Biochemist: The target is a cytidyltransferase-like domain-containing protein: MIGHVPCRVVLTYGVFDDIGPQNSARLRHLGHLGRELIVGCATDALCLRSGIHCALPYHQRRAMLERSRFVSRVIAQECWDQLRTDIVNYNVGALALGDVPAFVELQGLGDIVQLLEMPEAAAEFSCAQTRLAS

The starting minibinder is: SRMRRWLRQGIPWLEKWARELIARGNRAAERILRRLRELRRELERAGDDEEALERIFERILEALDELEEAEENQ

In silico complex, binder last:
């Protein structure tokens, strides 16, 4: 990592509805990329508006994240509009986003944060199959 | 119950993780696996008793933390 300065704060958003090693492996990976990992856990209202069916209600998904040794802080993700505010409020240096709705404006983000690729997670698609014949 | 189904699907994943750690020589994972097996049996006895399910959920979170710690100490 010659010429690369590790970020102090990494931010990621997600639903984190699964109980399995895939979520822990993702959190471990992201947690090693900075001194702190902040996770924005999607609220039930955000999931509903986004068409995402959650197996667990928000408070339990949040509790699971709060118990993870890789997570420094959990914040509520109530909307996508909070992204830039969260970057400022938490002094975020790097951002790891998975699937992002098309309406979310990402232009210019690379100027204020380092954009990280999400680790490939087969489990992210295990509950939802794309219907190509629709 | 949604909690019961979630636990029922998830505990085997955690057991698999513990077995993988044991195969790599992690001795702490042996205790974790025994606890997960006990929790699976408790889950079967709990049925839809929400209070019992909540207690199992909390213990699963403890086991998850222990697995993460074991992975880091590998």
């Amino acid at each position: 990592m010659i010429g690369h300065v590790p970020c102090r704060v990494v931010l990621t958003y997600g639903v984190f509805d699964d109980i399995g090693p895939q979520n822990s492996a993702r959190l471990r990976h992201l947690g090693h990329l900075g001194r702190e990992l902040i996770v924005g856990c999607a609220t039930d209202a955000l999931c509903l508006r986004s068409g995402i069916h959650c197996a667990l209600p928000y408070h339990q998904r949040r509790a699971m994240l709060e118990r993870s040794r890789f997570v420094s802080r959990v914040i509520a993700q109530e909307c996508w509009d909070q992204l830039r505010t969260d970057i400022v409020n938490y002094n975020v240096g790097a951002l790891a986003l998975g699937d992002v709705p098309a309406f979310v404006e990402l232009q210019g983000l690379g100027d204020i944060v380092q954009l990280l690729e999400m680790p490939e997670a087969a489990a992210e698609f295990s509950c939802a199959q794309t219907r190509l014949a629709s | 119950s949604r909690m019961r189904r979630w636990l029922r699907q998830g505990i085997p994943w955690l057991e698999k993780w513990a077995r993988e750690l044991i195969a790599r020589g992690n001795r702490a994972a042996e205790r974790i696996l025994r606890r997960l097996r006990e929790l699976r049996r408790e889950l079967e006895r709990a049925g839809d008793d929400e209070e019992a399910l909540e207690r199992i959920f909390e213990r699963i979170l403890e086991a998850l933390d222990e697995l993460e710690e074991a992975e880091e100490n590998q």

Structural biologist: All structures and binding effects here are model predictions, so experiments might show something different.

Biochemist: Could you tell me whether the binder swaps R2I and G10W tend to improve or spoil binding?

Structural biologist: They are predicted to spoil it badly. In the starting binder's first helix, R2 hydrogen-bonds to the backbone of target C54 and A55, and G10 grazes target I19. Isoleucine's side chain cannot make those bonds, and tryptophan may be too bulky, but the variant has no reliable pose to confirm either idea.

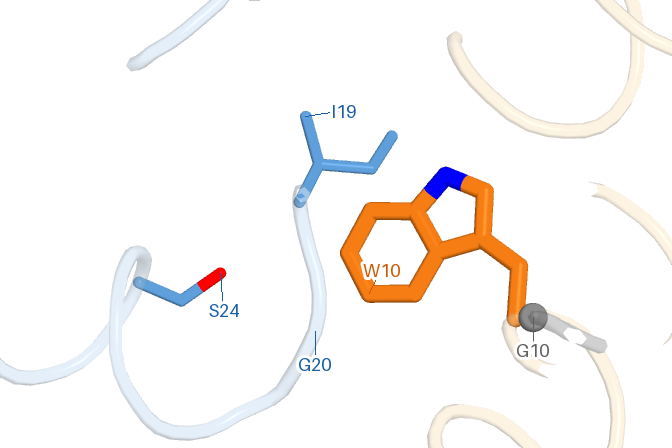
G10W near target I19, G20 and S24, with the old side chain gray, the new one orange and target residues blue. These views use one predicted model apiece and draw its polar contacts as dashes; the description keeps to bonds found in a majority of the models.

Biochemist: Does F57T with E62Q bring about stronger binding than the start?

Structural biologist: No, predicted binding weakens sharply. In the binder's third helix, F57 rests against target Q60, while E62 just reaches target R67. Losing the ring may cost packing, though the variant's placement is uncertain.

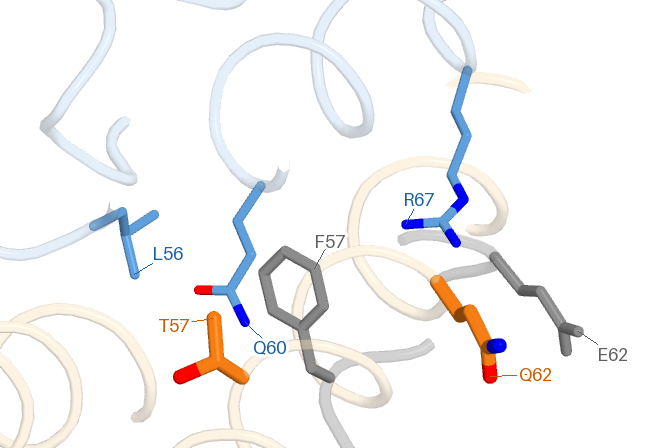
F57T and E62Q with target L56, Q60 and R67.

Biochemist: Will the target be bound less tightly after R2L and F57Y?

Structural biologist: Yes, far less tightly in the model, with no trustworthy pose. Leucine cannot replace binder R2's hydrogen bonds, and whether tyrosine fits beside target Q60 remains open.

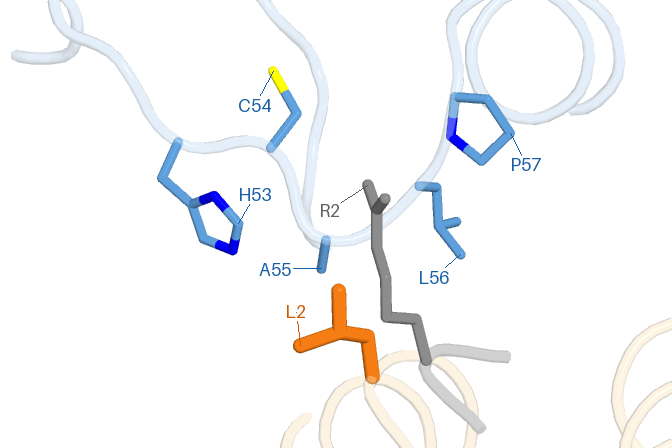
R2L beside target H53, C54, A55 and L56.

Biochemist: Is the W6L and L14Y variant a stronger binder than the start?

Structural biologist: No, it is predicted to be much weaker. Binder W6 hydrogen-bonds to target D17's backbone and nestles against target I19, L56 and M64; binder L14 also meets I19. The swaps may disrupt this hydrophobic fit, but no dependable pose emerges.

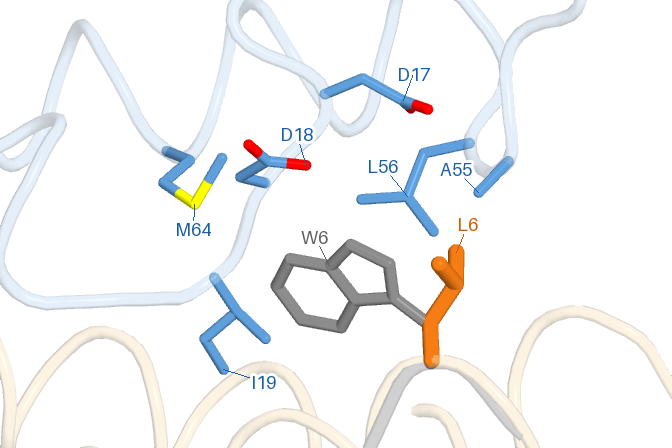
W6L overlaid on the earlier design's pose, with target D17, I19, L56 and M64.

Biochemist: How would W6H and E62D change engagement with the target?

Structural biologist: They greatly strengthen predicted engagement, making this the current lead. Binder H6 keeps the backbone bond to target D17 and packs against D17, I19, A55 and L56, though no longer M64. Binder D62 forms a salt bridge with target R67, which glutamate only brushed. Either swap could explain the gain, which comes despite a lost bridge between binder E69 and target R69.

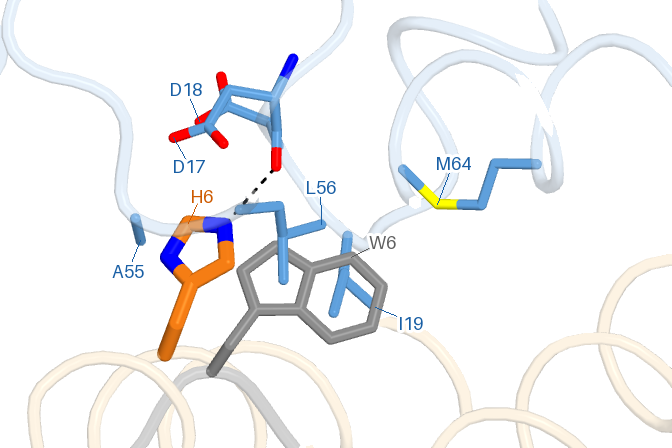
W6H among target D17, I19, A55, L56 and M64.

Biochemist: Should I prioritize R2Y with L14I when choosing binders to make?

Structural biologist: No, expected binding falls steeply. In the current lead, R2 hydrogen-bonds to target H53 and the C54 backbone, and L14 covers target I19 and G20. Both fits may suffer, but the variant cannot be placed with confidence.

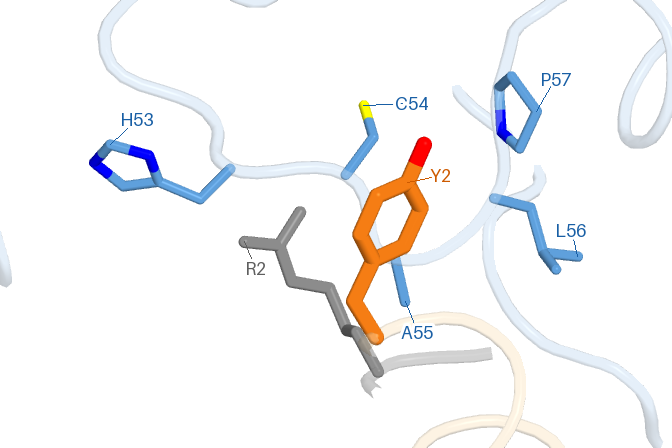
R2Y beside target H53, C54 and A55.

Biochemist: Do R2M and E69D tend to improve or spoil binding?

Structural biologist: They spoil it severely in the prediction. Binder M2 still touches target A55 but loses the hydrogen bonds to H53 and C54. Binder D69 gains a salt bridge with target R69, apparently without making up for that.

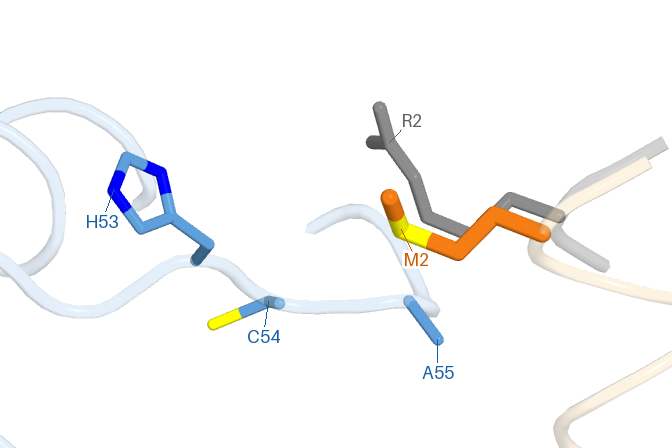
R2M with target H53, C54 and A55.

Biochemist: Does G10D with E58I give stronger binding than the current lead?

Structural biologist: No, computed binding weakens greatly, leaving no clear pose. Isoleucine cannot keep binder E58's salt bridge with target R67, and aspartate puts a charge where glycine skims hydrophobic target I19. Either might be costly.

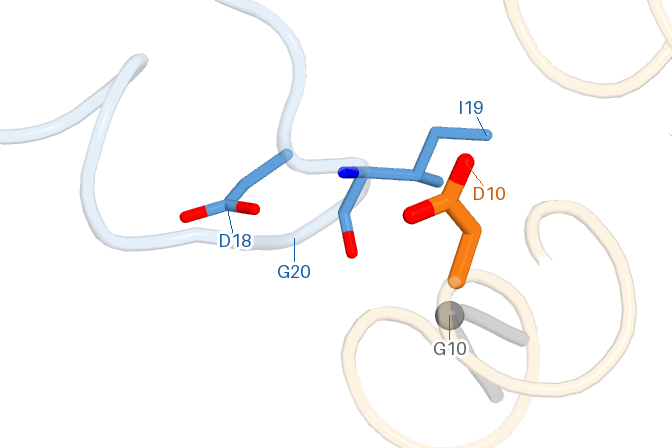
G10D overlaid on the earlier design's pose, with target D18, I19 and G20.

Biochemist: Will the target be held less tightly after Q9R and W13R?

Structural biologist: No, more tightly by prediction, and both swaps join the current lead. Binder W13 only grazed target G20 and P21, whereas R13 forms a salt bridge with target D18, hydrogen-bonds to the I19 backbone and lies against G20. Arginine seems to suit this acidic loop. Binder position 9 has no steady contact before or after, though the swaps' effects are not separated.

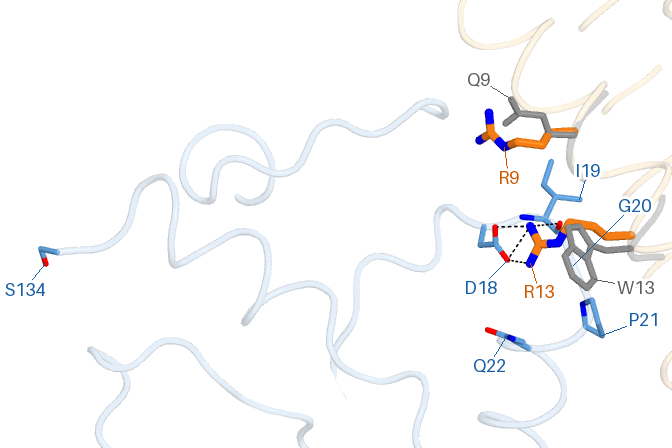
W13R and Q9R with target D18, I19, G20 and P21.

Biochemist: Is the E68I and E72W variant stronger than the current lead?

Structural biologist: No, it is modelled as far weaker. Binder E68 hydrogen-bonds to target S24, S68 and the R69 backbone; isoleucine merely touches S24. Binder W72 lies against target H32, R69 and F70 but gives up glutamate's salt bridge with R28. Hydrophobic contact seems a poor substitute for this polar network.

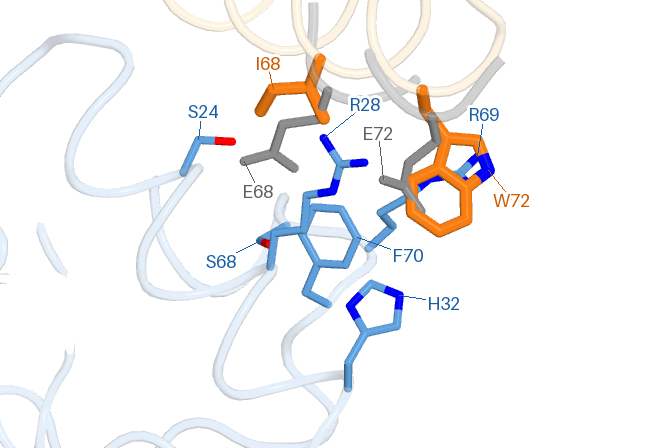
E68I and E72W with target S24, R28, H32, S68, R69 and F70.

Biochemist: How would L64F and E69N change engagement?

Structural biologist: They weaken predicted engagement. Binder F64 reaches beyond target M64 to I19, S24 and S68, and binder N69 hydrogen-bonds to target R69. However, binder H6 loses its packing against target D17 and I19, so the larger ring may be unsettling its neighbours.

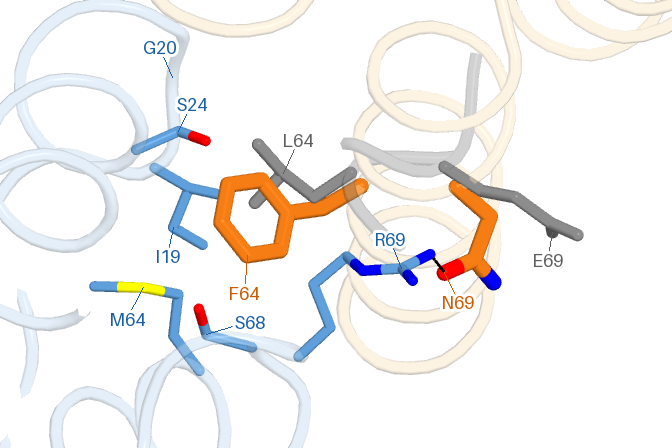
L64F and E69N with target I19, S24, M64, S68 and R69.

Biochemist: Should I prioritize L64F paired with D65Y?

Structural biologist: No, expected binding drops a long way. Binder F64 now meets target I19, G20 and S24 instead of M64. Binder Y65 hydrogen-bonds to target M64's backbone but forfeits aspartate's salt bridge with target R69. Binder R13, L14 and L61 also lose contacts, which suggests crowding.

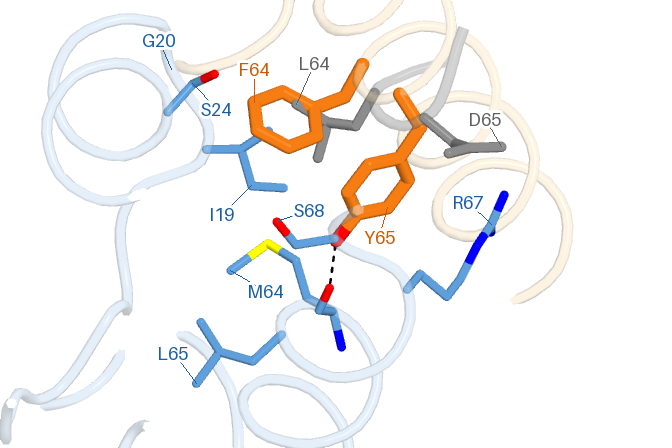
D65Y and L64F with target I19, G20, S24, M64 and R67.

Biochemist: Would H6F with E69Y tend to improve binding or spoil it?

Structural biologist: The pair is predicted to spoil it. Binder F6 contacts target D18, I19, L56 and M64, but its ring cannot hydrogen-bond to the D17 backbone, a plausible cause. Binder Y69 rests on target R69, as glutamate did.

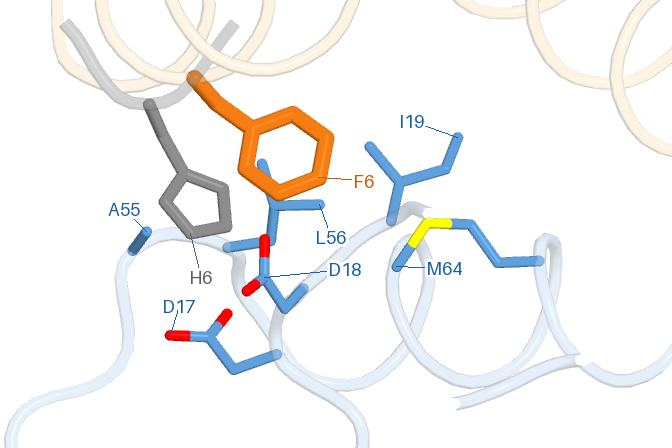
H6F among target D17, D18, I19, L56 and M64.

Biochemist: Do R2Y and L61Q bring about stronger binding?

Structural biologist: No, modelled binding weakens. Binder Y2 stays against target A55 without the backbone bond to C54. Binder Q61 keeps leucine's contacts with target M64 and R67 but loses A63. Both losses may contribute.

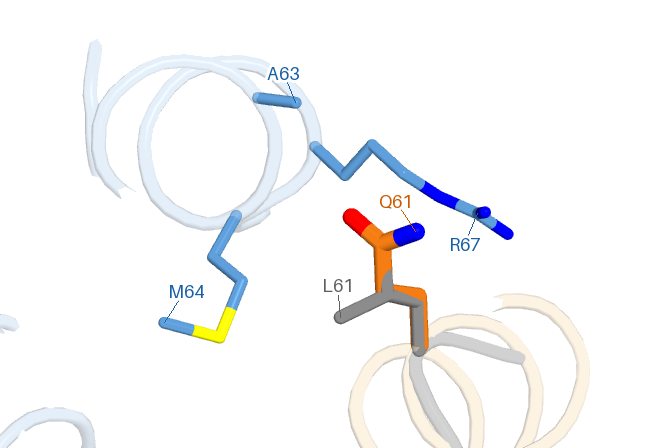
L61Q with target A63, M64 and R67, the old binder overlaid on the new pose.

Biochemist: Will the target be bound less tightly after E58K and E71K?

Structural biologist: Yes, much less tightly, the model suggests. Binder position 58 only skims target R67 either way, while K71 keeps glutamate's contact with target R28 but brings like charges together. Repulsion is a reasonable inference.

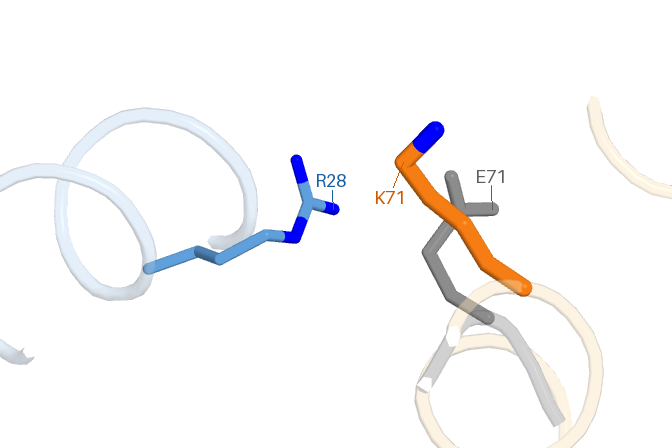
E71K beside target R28.

Biochemist: Is the E69K and E72A variant stronger than the current lead?

Structural biologist: No, it is predicted to be weaker. Binder A72 loses the salt bridge with target R28 and the packing against F70, and binder K69 scarcely reaches target R69. Binder D65's bridge to that arginine also disappears, so lost charge pairing may be responsible.

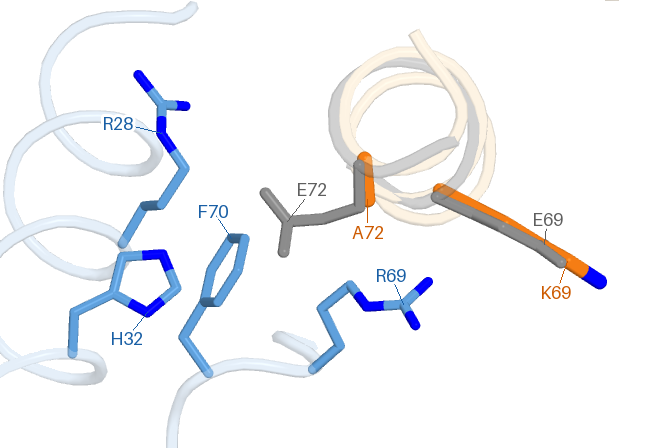
E72A and E69K with target R28, H32, R69 and F70.

Biochemist: How would L61I and D65R change engagement?

Structural biologist: They strengthen predicted engagement, and both are kept. Binder I61 preserves the contacts with target A63, M64 and R67. Binder R65 trades the salt bridge with target R69 for a hydrogen bond to target R67's backbone and packing against both arginines, despite R67's like charge. New salt bridges, from binder R9 to target D18 and binder E69 to target R69, may also help.

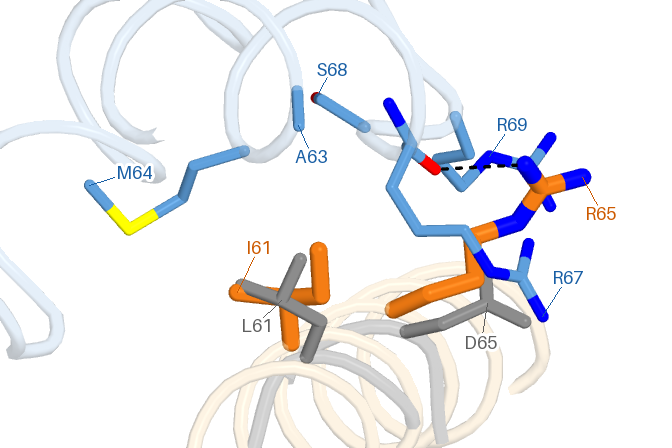
L61I and D65R with target A63, M64, R67 and R69.

Biochemist: Which design comes out best overall?

Structural biologist: That one, which carries W6H, Q9R, W13R, L61I, E62D and D65R and is predicted to bind far better than the start: SRMRRHLRRGIPRLEKWARELIARGNRAAERILRRLRELRRELERAGDDEEALERIFERIIDALRELEEAEENQ

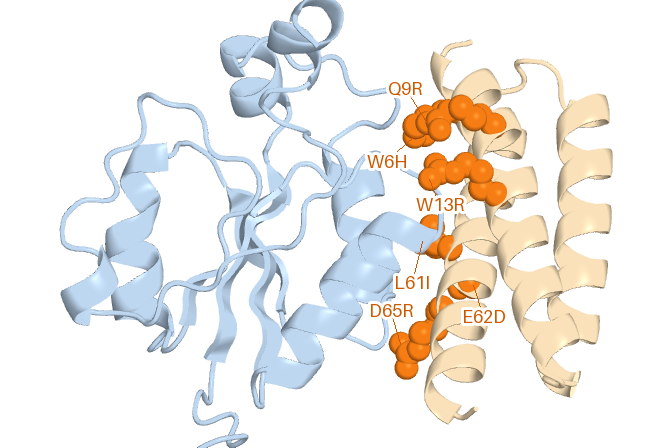
The whole final complex, with the target pale blue, the binder pale orange and side chains that differ from the start as orange spheres.

Biochemist: What does this target want from a binder?

Structural biologist: The swaps come in pairs, so individual preferences are inferences. On the binder's first helix, the predictions favor side chains that hydrogen-bond to target loop backbone: R2 to C54, and H6 to D17. They also favor arginines at 9 and 13 facing target D18, glycine at 10, and leucine at 14 against target I19.

On the third helix, they favor hydrophobic packing from F57, I61 and L64 around target Q60 and M64. Acids suit binder positions 62, 69 and 72, opposite target R67, R69 and R28, as does E68, bonded to target S24 and S68. Arginine fits at 65, where it reaches target backbone.

The predictions argue against replacing the hydrogen-bonding side chains at binder positions 2, 6 and 68 with hydrophobic ones, adding bulk at 10 or 64, or placing lysine beside target R28.